Mutating a nanobody against a TubC docking domain protein

The target is a TubC N-terminal docking domain-containing protein from Desulfomonile tiedjei: MGISLEEIIMERITGPGWVATRGVVRDPRSASSAEIEEAEQAMKNLAERGLVTLWRLILEHDGSQMLAAAKPGLQLDKDLEERGAWAKAELY

The starting binder is a nanobody of 113 residues: EVQLVESGGGVVQPGGSLRLSCVASRITYGIKDIAWYRQTPGNQRDWLATIARNGKTEYADSVKGRFTVSRDNAKNTVYLQMNSLRPEDTALYYCRDFLFAYWGQGTLVTVSS

The two are predicted to dock like this:
Amino acid sequence: MGISLEEIIMERITGPGWVATRGVVRDPRSASSAEIEEAEQAMKNLAERGLVTLWRLILEHDGSQMLAAAKPGLQLDKDLEERGAWAKAELY
Amino acid sequence: EVQLVESGGGVVQPGGSLRLSCVASRITYGIKDIAWYRQTPGNQRDWLATIARNGKTEYADSVKGRFTVSRDNAKNTVYLQMNSLRPEDTALYYCRDFLFAYWGQGTLVTVSS
Repeated sequence: MGISLEEIIMERITGPGWVATRGVVRDPRSASSAEIEEAEQAMKNLAERGLVTLWRLILEHDGSQMLAAAKPGLQLDKDLEERGAWAKAELY
Repeated sequence: EVQLVESGGGVVQPGGSLRLSCVASRITYGIKDIAWYRQTPGNQRDWLATIARNGKTEYADSVKGRFTVSRDNAKNTVYLQMNSLRPEDTALYYCRDFLFAYWGQGTLVTVSS
């Protein structure tokens, strides 16, 4: 199976409209910093092409941060508020 | 830290029903948003439905009216009720947490006459 991280990212946003870096790595429980960086770079490449927008998520429960890619036009900050506000989102 | 396990798949005749379960374990702060996907060999995973932390649901057009997602927060479980099943619903079904777990192992649904 030779699908790229960019293809995985685009697949993962079709329904909910966004995905965080941990949502595209093979095993988020043991993902290396290199795997996270690869996912971030793939998201940035897609954003340069106008295929996604980039957001910084800040999780409510522990303040941790991660990059997320959203389909263009999705206001992720408002979307998260409508879903129960378990994270804040800021444009990257 | 979070682990998701799908179950409830099986063989069913067209027009039948199945209920799939997605059980989350090792959760310190409760499950967040969960989505269901399915995959046939050689194809991408198709999004089916999402249930948010607050219970808001969304559905793909292909399953709207036939599939219902629900959650039981006391059991850390999300369900996918599938009614009026068709042969084209045959697939490996996955649940997915957007932030903390990748995917479960999947549960196979076969709809055949």

Every structure and outcome here is computed, and none has been tested in the laboratory. Residues are numbered sequentially along each chain, without an antibody numbering scheme.

The site spreads over several parts of the target. At the start, the binder's CDR1 and CDR2 loops meet a helix ending in Glu82 and Arg83 and the following loop, which carries Trp86. CDR1 also reaches the target's His61. CDR3 lies against the target's Pro16 and Pro28 and the strand residues Trp18 and Leu59, while the framework approaches Glu11 and Arg12 in another helix. Each trial mutates the baseline, meaning the best design so far, and is judged against it.

1. What happens when F98Q puts an amide in place of an aromatic ring in CDR3? The mutation is predicted to be neutral. Phe98 rests against the target's Pro16 and Trp18, and glutamine keeps that contact while adding a hydrogen bond to the Trp18 backbone. Elsewhere, the binder's Ala101 and Tyr102 pick up the target's Gly23 and Arg29, but its Trp47 and Arg96 lose their packing against Pro16 and Arg12. The gains and losses may simply cancel, and the starting design remains the baseline.

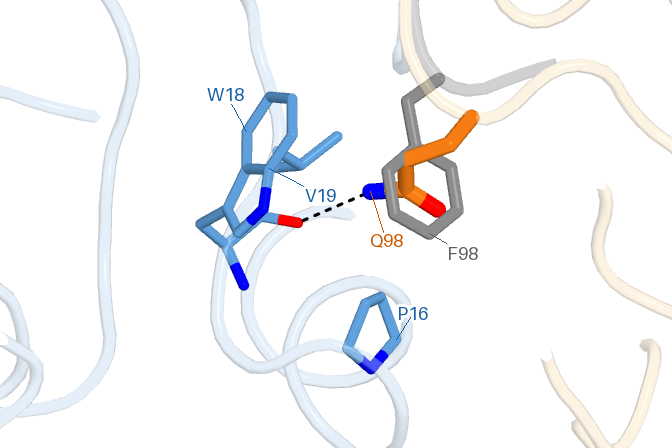
F98Q beside the target's Pro16, Trp18 and Val19, with the old side chain in gray, the new one in orange and target residues in blue. Dashes in these pictures mark polar contacts in a single prediction; only those that persist from model to model count as bonds in the text.

2. How does the binder respond to a pair of arginines, D33R+Y102R? Predicted affinity decreases, and the pair is dropped. In the baseline, Asp33 of CDR1 forms a salt bridge with the target's Arg83 and a hydrogen bond to Trp86, while Tyr102 of CDR3 leans on the target's Pro28. The mutant cannot be placed reliably, so its contacts are unknown. Putting a positive charge next to Arg83 is a plausible cause, though either mutation could be responsible.

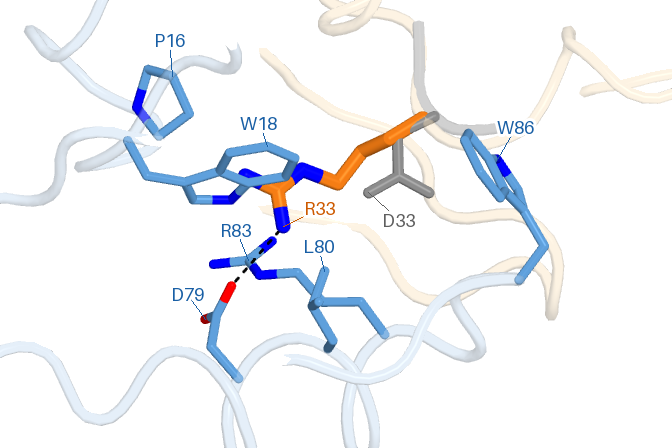
D33R with the target's Trp18, Asp79, Arg83 and Trp86.

3. What about T50S+A52V, which shrinks one CDR2 side chain and enlarges another? This design is expected to be a weaker binder and is set aside. Ala52 sits against the target's Arg83, and Thr50 only brushes it. A branched valine may be too bulky for that space, but with no dependable model of the mutant complex, we cannot tell this from an effect of Ser50.

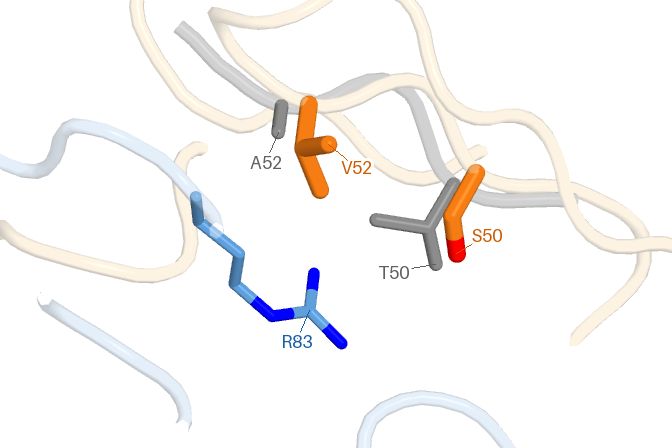
T50S+A52V next to the target's Arg83.

4. Where does K56Y+Y102Q take us, adding a tyrosine to CDR2 and removing one from CDR3? The predicted effect is negative, so the baseline stands. Tyrosine has no charge with which to continue the salt bridge from Lys56 to the target's Glu82, and glutamine lacks the ring that Tyr102 lays against the target's Pro28. Either loss might matter, but the mutant's position on the target is too uncertain to say.

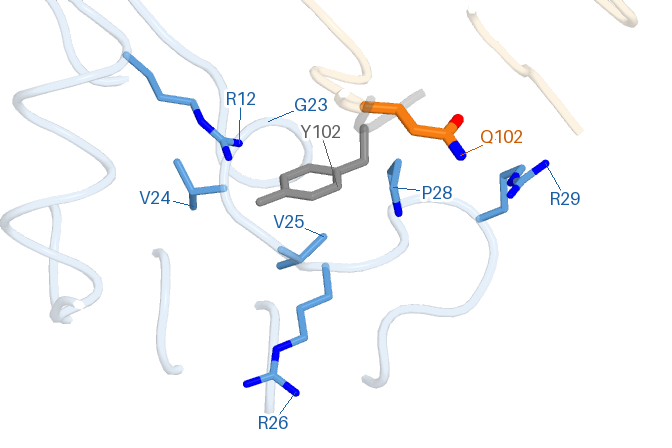
Y102Q near the target's Gly23, Pro28 and Arg29.

5. What follows from N54I+R96N, in CDR2 and CDR3? The pair is predicted to be deleterious and is not kept. Asn54 hydrogen-bonds to the backbone of the target's Glu82, and its own backbone bonds to that of Arg83. A branched, nonpolar isoleucine may suit this polar helix end poorly. Arg96 lies against the target's Arg12, so removing its charge could ease repulsion, but no trustworthy arrangement of the complex emerges to show whether it does.

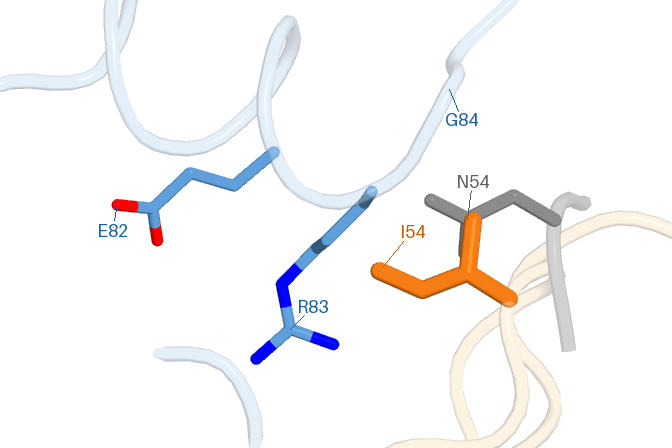
N54I beside the target's Glu82, Arg83 and Gly84.

6. Does adding a hydroxyl group in CDR2, through A52S, make a difference? Predicted affinity is essentially unchanged. Serine touches the target's Arg83 just as alanine does and gains no hydrogen bond, while the binder's Asp33 loses its packing against the target's Trp86. The position appears to accept either small side chain, and Ala52 stays.

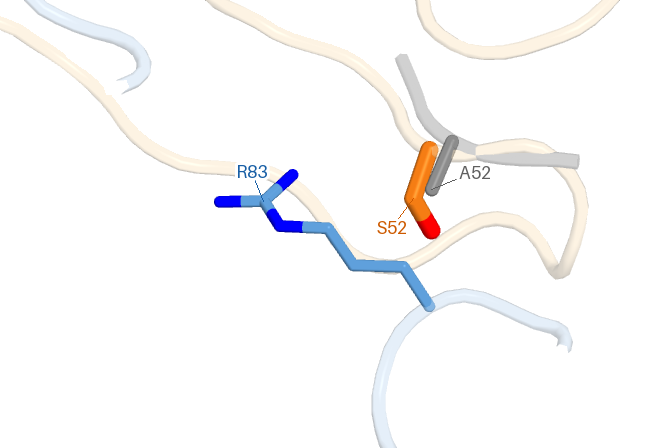
A52S next to the target's Arg83.

7. What happens when glutamine returns with a partner, as F98Q+A101G? The design is predicted to bind better and becomes the baseline. Gln98 again bonds to the backbone of the target's Trp18, and Gly101 only skims the target's Arg22, Gly23 and Pro28. The binder's Val2 and Tyr102 now engage the target's Arg29, its Leu99 reaches Met66, and its Arg45 no longer lies close to the like-charged Arg12. Because F98Q alone is neutral, the glycine seems to make the difference, at least alongside Gln98. Its flexibility may let CDR3 settle more comfortably.

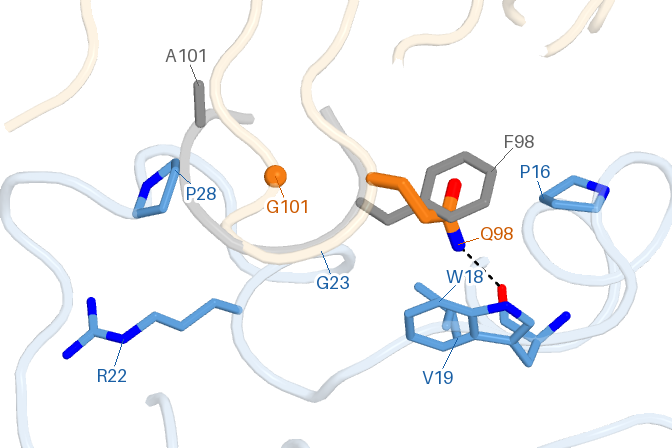
F98Q+A101G with the target's Pro16, Trp18, Arg22, Gly23 and Pro28.

8. How does CDR2 fare with tyrosines for two charged residues, R53Y+E58Y? Predicted affinity falls, and neither is retained. Tyr53 still lies against the target's Trp86 but lacks the backbone hydrogen bond that Arg53 makes with the target's Arg83. Tyr58 touches Arg83 without the salt bridge that Glu58 supplies. The mutation does remove a negative charge from near the target's Asp79, but the polar bonds lost to Arg83 probably count for more.

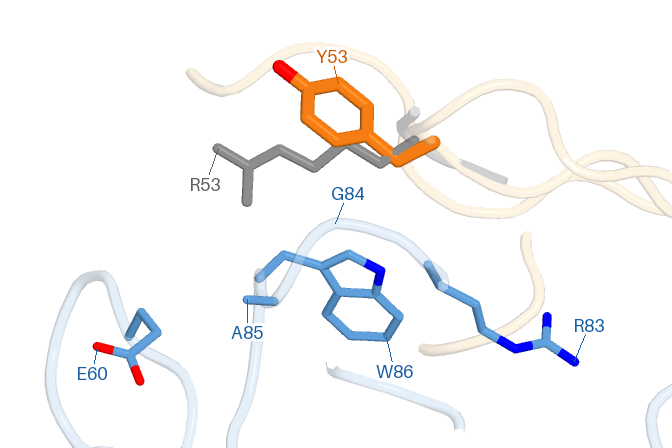
R53Y with the target's Arg83, Gly84, Ala85 and Trp86.

9. What comes of D33E+Q98P, a longer acid in CDR1 and a proline in CDR3? The mutant is predicted to bind worse, leaving the baseline as it is. Glu33 preserves the salt bridge to the target's Arg83. Pro98, however, only grazes the target's Pro16, Trp18 and nearby residues, and the hydrogen bond to the Trp18 backbone is gone. The binder's Arg45 also returns to the vicinity of the target's Arg12. The rigid proline is the more obvious suspect, although it is not tested alone.

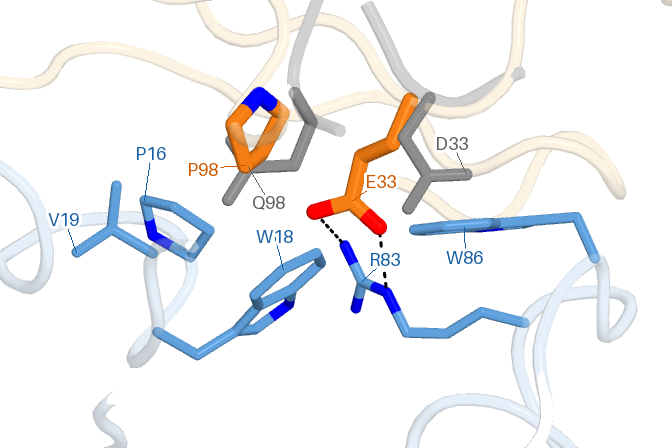
D33E+Q98P with the target's Pro16, Trp18, Val19, Arg83 and Trp86.

10. What is the result of shortening two CDR1 side chains with K32S+I34V? The pair is predicted to be beneficial, and both mutations are carried forward. Ser32 contacts the target's Trp86 as Lys32 does, and position 34 has no lasting target contact before or after. The binder's Gly30 gains a backbone hydrogen bond to Trp86, which suggests that the loop sits better against it. That comes at the expense of the binder's Lys56 salt bridge to the target's Glu82 and the CDR3 contacts with Met66, so the contacts explain the outcome only in part.

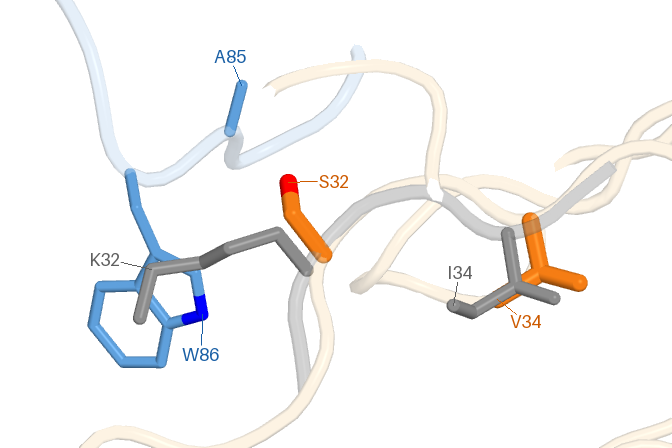
K32S+I34V near the target's Ala85 and Trp86.

11. How does a positive charge in CDR2, from N54K, change things? Predicted affinity increases, and Lys54 joins the baseline. Lysine gives up the asparagine's hydrogen bond to the backbone of the target's Glu82, but keeps the backbone pairing with Arg83 and extends its contact to Gly84. The binder's neighboring Arg53 gains a backbone hydrogen bond to Arg83 as well. A positive charge generally suits the C-terminal end of a helix, especially an acidic one, and may help here even though no salt bridge appears.

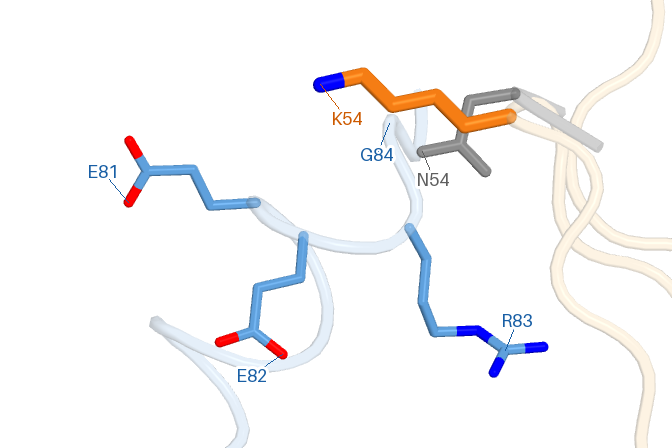
N54K beside the target's Glu81, Glu82, Arg83 and Gly84.

12. What if glutamate at position 33 is paired with threonine, in D33E+Q98T? The predicted effect is negative, and the pair is discarded. The salt bridge to the target's Arg83 survives, but Thr98 hardly reaches the target's Trp18, losing both the packing and the hydrogen bond of Gln98. The binder's Gly30 also loses its bond to the target's Trp86. Threonine, like proline, may be too short for this spot, though Glu33 is present in both trials and could share the blame.

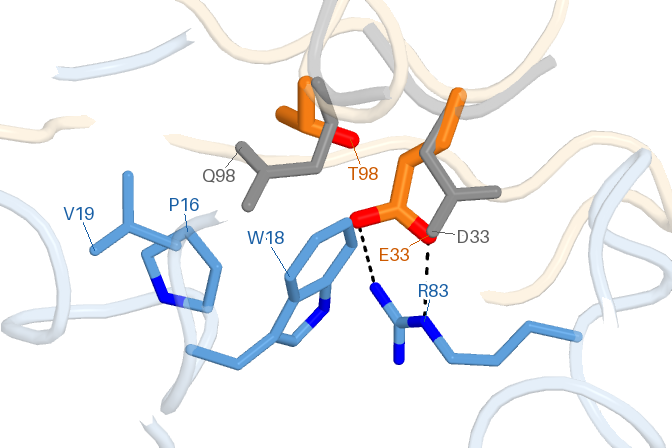
D33E+Q98T with the target's Pro16, Trp18, Val19 and Arg83.

13. What does Y29N+Q98F do, removing a ring from CDR1 and restoring one to CDR3? This is expected to be a much weaker binder, and the baseline is unchanged. Tyr29 spans the target's His61 and Trp86 and makes a backbone hydrogen bond to the latter, whereas Asn29 keeps only a contact with Trp86. Phe98 covers the target's Pro16 and Trp18 but cannot make glutamine's hydrogen bond. Since phenylalanine and glutamine are about equal in trial 1, suspicion falls on the loss of Tyr29, although the surrounding sequence has since changed.

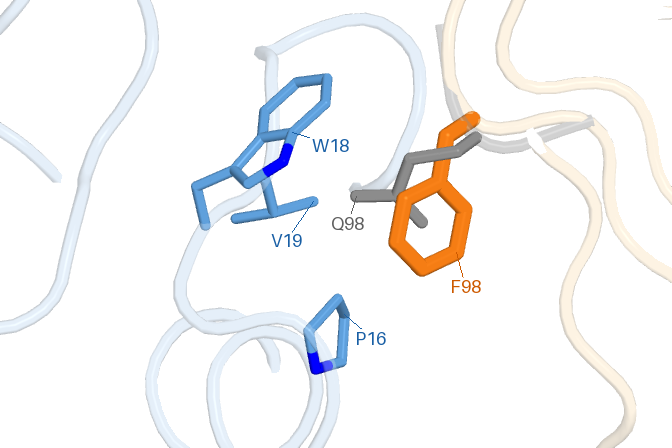
Q98F beside the target's Pro16, Trp18 and Val19.

14. Does it matter if G30S gives a CDR1 glycine a side chain? The mutation is predicted to be neutral. Position 30 bonds to the target's Trp86 through its backbone, which serine does just as glycine does. The hydroxyl adds no new contact, and Gly30 is retained.

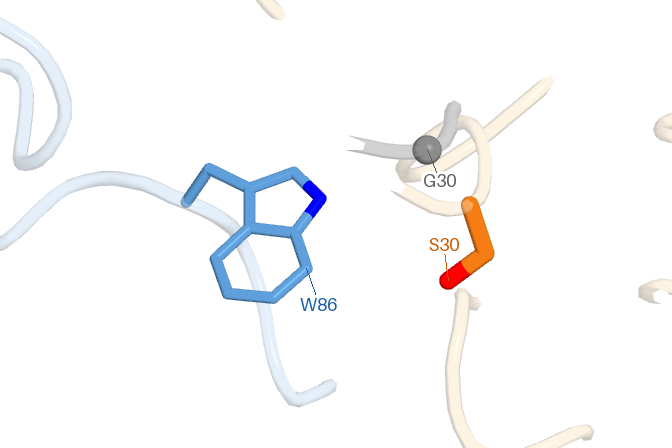
G30S next to the target's Trp86.

15. What happens when I31G+K54W takes bulk from CDR1 and adds it to CDR2? Predicted affinity decreases sharply, and the pair goes no further. Ile31 makes only glancing contact with the target's Trp86, and Gly31 gains a backbone hydrogen bond to it, but the binder's Tyr29 and Gly30 lose contacts with that same tryptophan. Trp54 spreads over the target's Glu82, Arg83 and Gly84 without the backbone bond that Lys54 makes to Arg83. Both loops appear disturbed, so the damage cannot be assigned to one mutation.

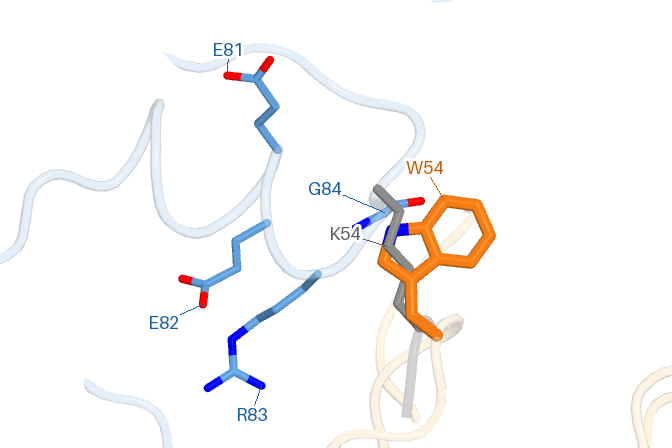
K54W beside the target's Glu81, Glu82, Arg83 and Gly84.

16. How does the design respond when R96H+G101D makes CDR3 more negative? The pair is predicted to be strongly deleterious and is rejected. Although Arg96 lies near the target's like-charged Arg12, in this baseline it also hydrogen-bonds to the backbone of the target's Gly23, which a shorter histidine may not reach. Aspartate adds bulk and charge where even alanine seems less favorable than glycine. Both explanations are tentative, because the mutant has no convincing modelled position on the target.

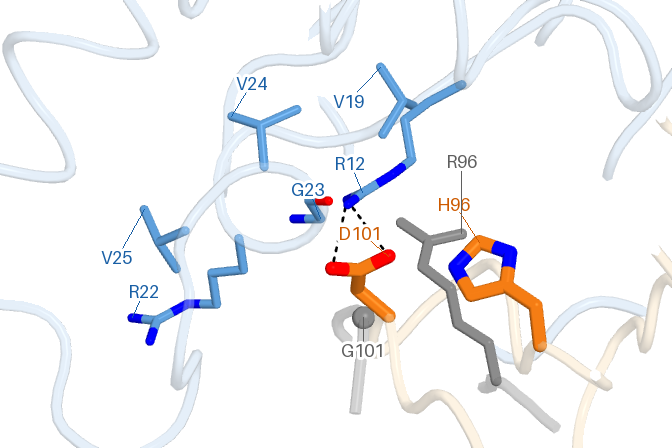
R96H+G101D with the target's Arg12, Arg22, Gly23 and Val24.

17. What is the effect of a nonpolar side chain in CDR2, through R53L? The design is predicted to bind worse, so Arg53 stays. Leucine keeps the backbone pairing with the target's Arg83 and the contacts with Gly84 and Trp86. What disappears is the hydrogen bond from arginine to the Gly84 backbone. With only one residue changed, this suggests that the polar tip of the arginine contributes something that packing alone does not supply.

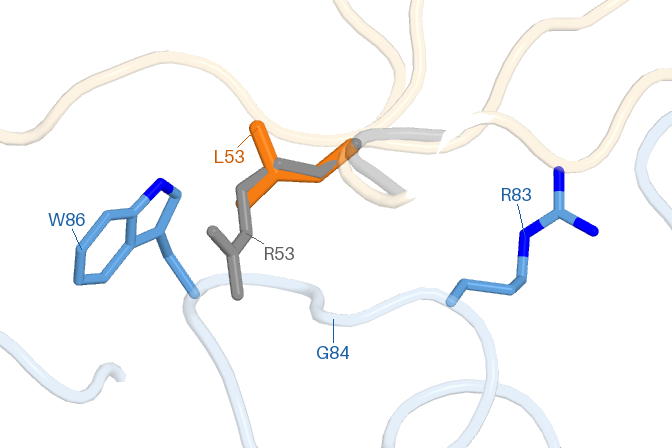
R53L with the target's Arg83, Gly84 and Trp86.

18. What do we get from D33Y+F100H, in CDR1 and CDR3? This is expected to be a stronger binder, and it becomes the baseline. Tyr33 gives up the aspartate's salt bridge to the target's Arg83, but hydrogen-bonds to both Trp18 and Arg83 and nestles among those residues, Leu80 and Ala85. His100 keeps the phenylalanine's contact with the target's Leu59 and loses that with His61, to which the binder's Tyr29 now makes a hydrogen bond. The binder's Gly30 bond to the target's Trp86 is lost too. The contacts point toward the tyrosine, but this trial cannot divide the credit.

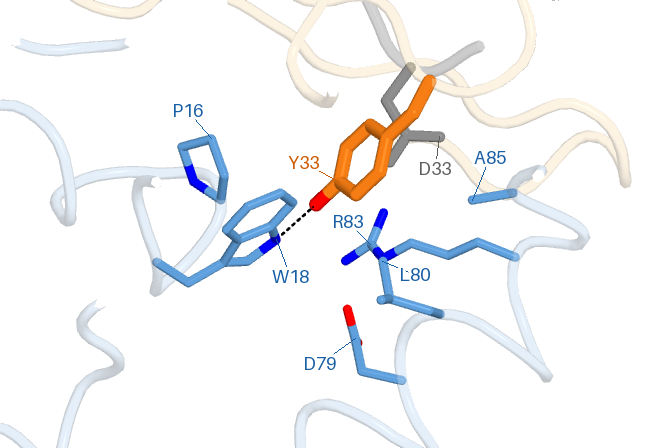
D33Y with the target's Trp18, Leu80, Arg83 and Ala85.

19. What happens if Y33N then substitutes a small amide for the ring? Predicted affinity drops steeply, and Tyr33 is kept. Asn33 makes only faint contact with the target's Arg83 and Ala85, and the tyrosine's hydrogen bonds and its packing against Trp18 and Leu80 vanish. The binder's Tyr29 and Ser32 also lose their hydrogen bonds to the target's His61 and Trp86. This single mutation suggests that Tyr33 both fills a hollow and steadies the rest of CDR1, though it does not reveal what His100 contributes.

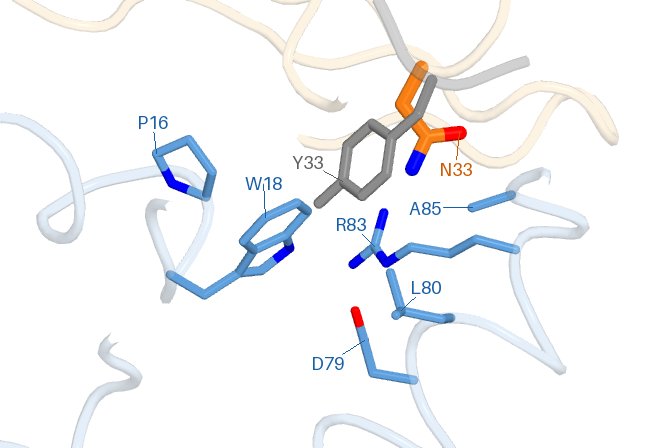
Y33N with the target's Trp18, Leu80, Arg83 and Ala85.

The best design overall comes from trial 18 and carries K32S+D33Y+I34V+N54K+F98Q+F100H+A101G. It is predicted to bind far better than the starting nanobody, and its interface is modelled with confidence.

Its sequence is: EVQLVESGGGVVQPGGSLRLSCVASRITYGISYVAWYRQTPGNQRDWLATIARKGKTEYADSVKGRFTVSRDNAKNTVYLQMNSLRPEDTALYYCRDQLHGYWGQGTLVTVSS

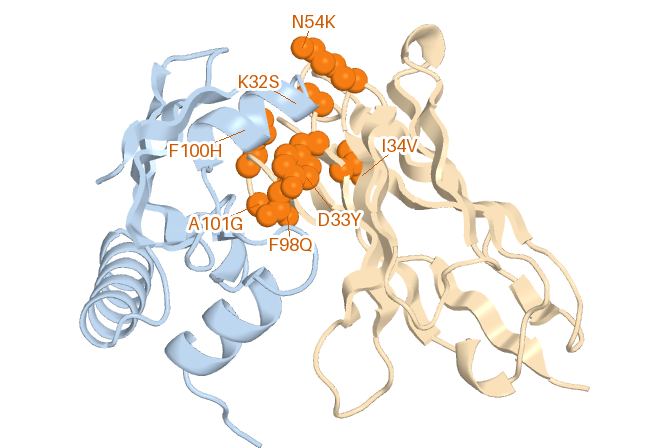
The whole final complex, with the target in pale blue, the binder in pale orange and the side chains that differ from the start as orange spheres.

What, then, does this target want from a binder? The predictions favor an interface built around its Trp18 and the stretch from Arg83 to Trp86. In CDR1, they favor a tyrosine at position 33, whose ring and hydroxyl can reach both Trp18 and Arg83, and they support keeping Tyr29 across the target's His61 and Trp86. Ser32 and Val34 are favored as a pair. In CDR2, they favor a small residue at 52 and long, basic side chains at 53 and 54, with the backbone paired to that of the target's Arg83. The binder's Glu58 supplies a salt bridge to the same arginine. In CDR3, they favor Gly101 together with a side chain at 98 long enough to cover the target's Pro16 and Trp18, such as glutamine.

The clearest substitutions to avoid, on these predictions, are asparagine at binder position 33 and leucine at 53. Evidence from paired mutations also cautions against arginine at 33, bulky nonpolar residues at 54, proline or threonine at 98, aspartate at 101, and replacing Tyr29, Arg96 or Tyr102. Salt bridges are not all worth protecting, since those from binder positions 33 and 56 both disappear as predicted affinity rises. The favored designs combine close packing with hydrogen bonds, many of them to the target's backbone.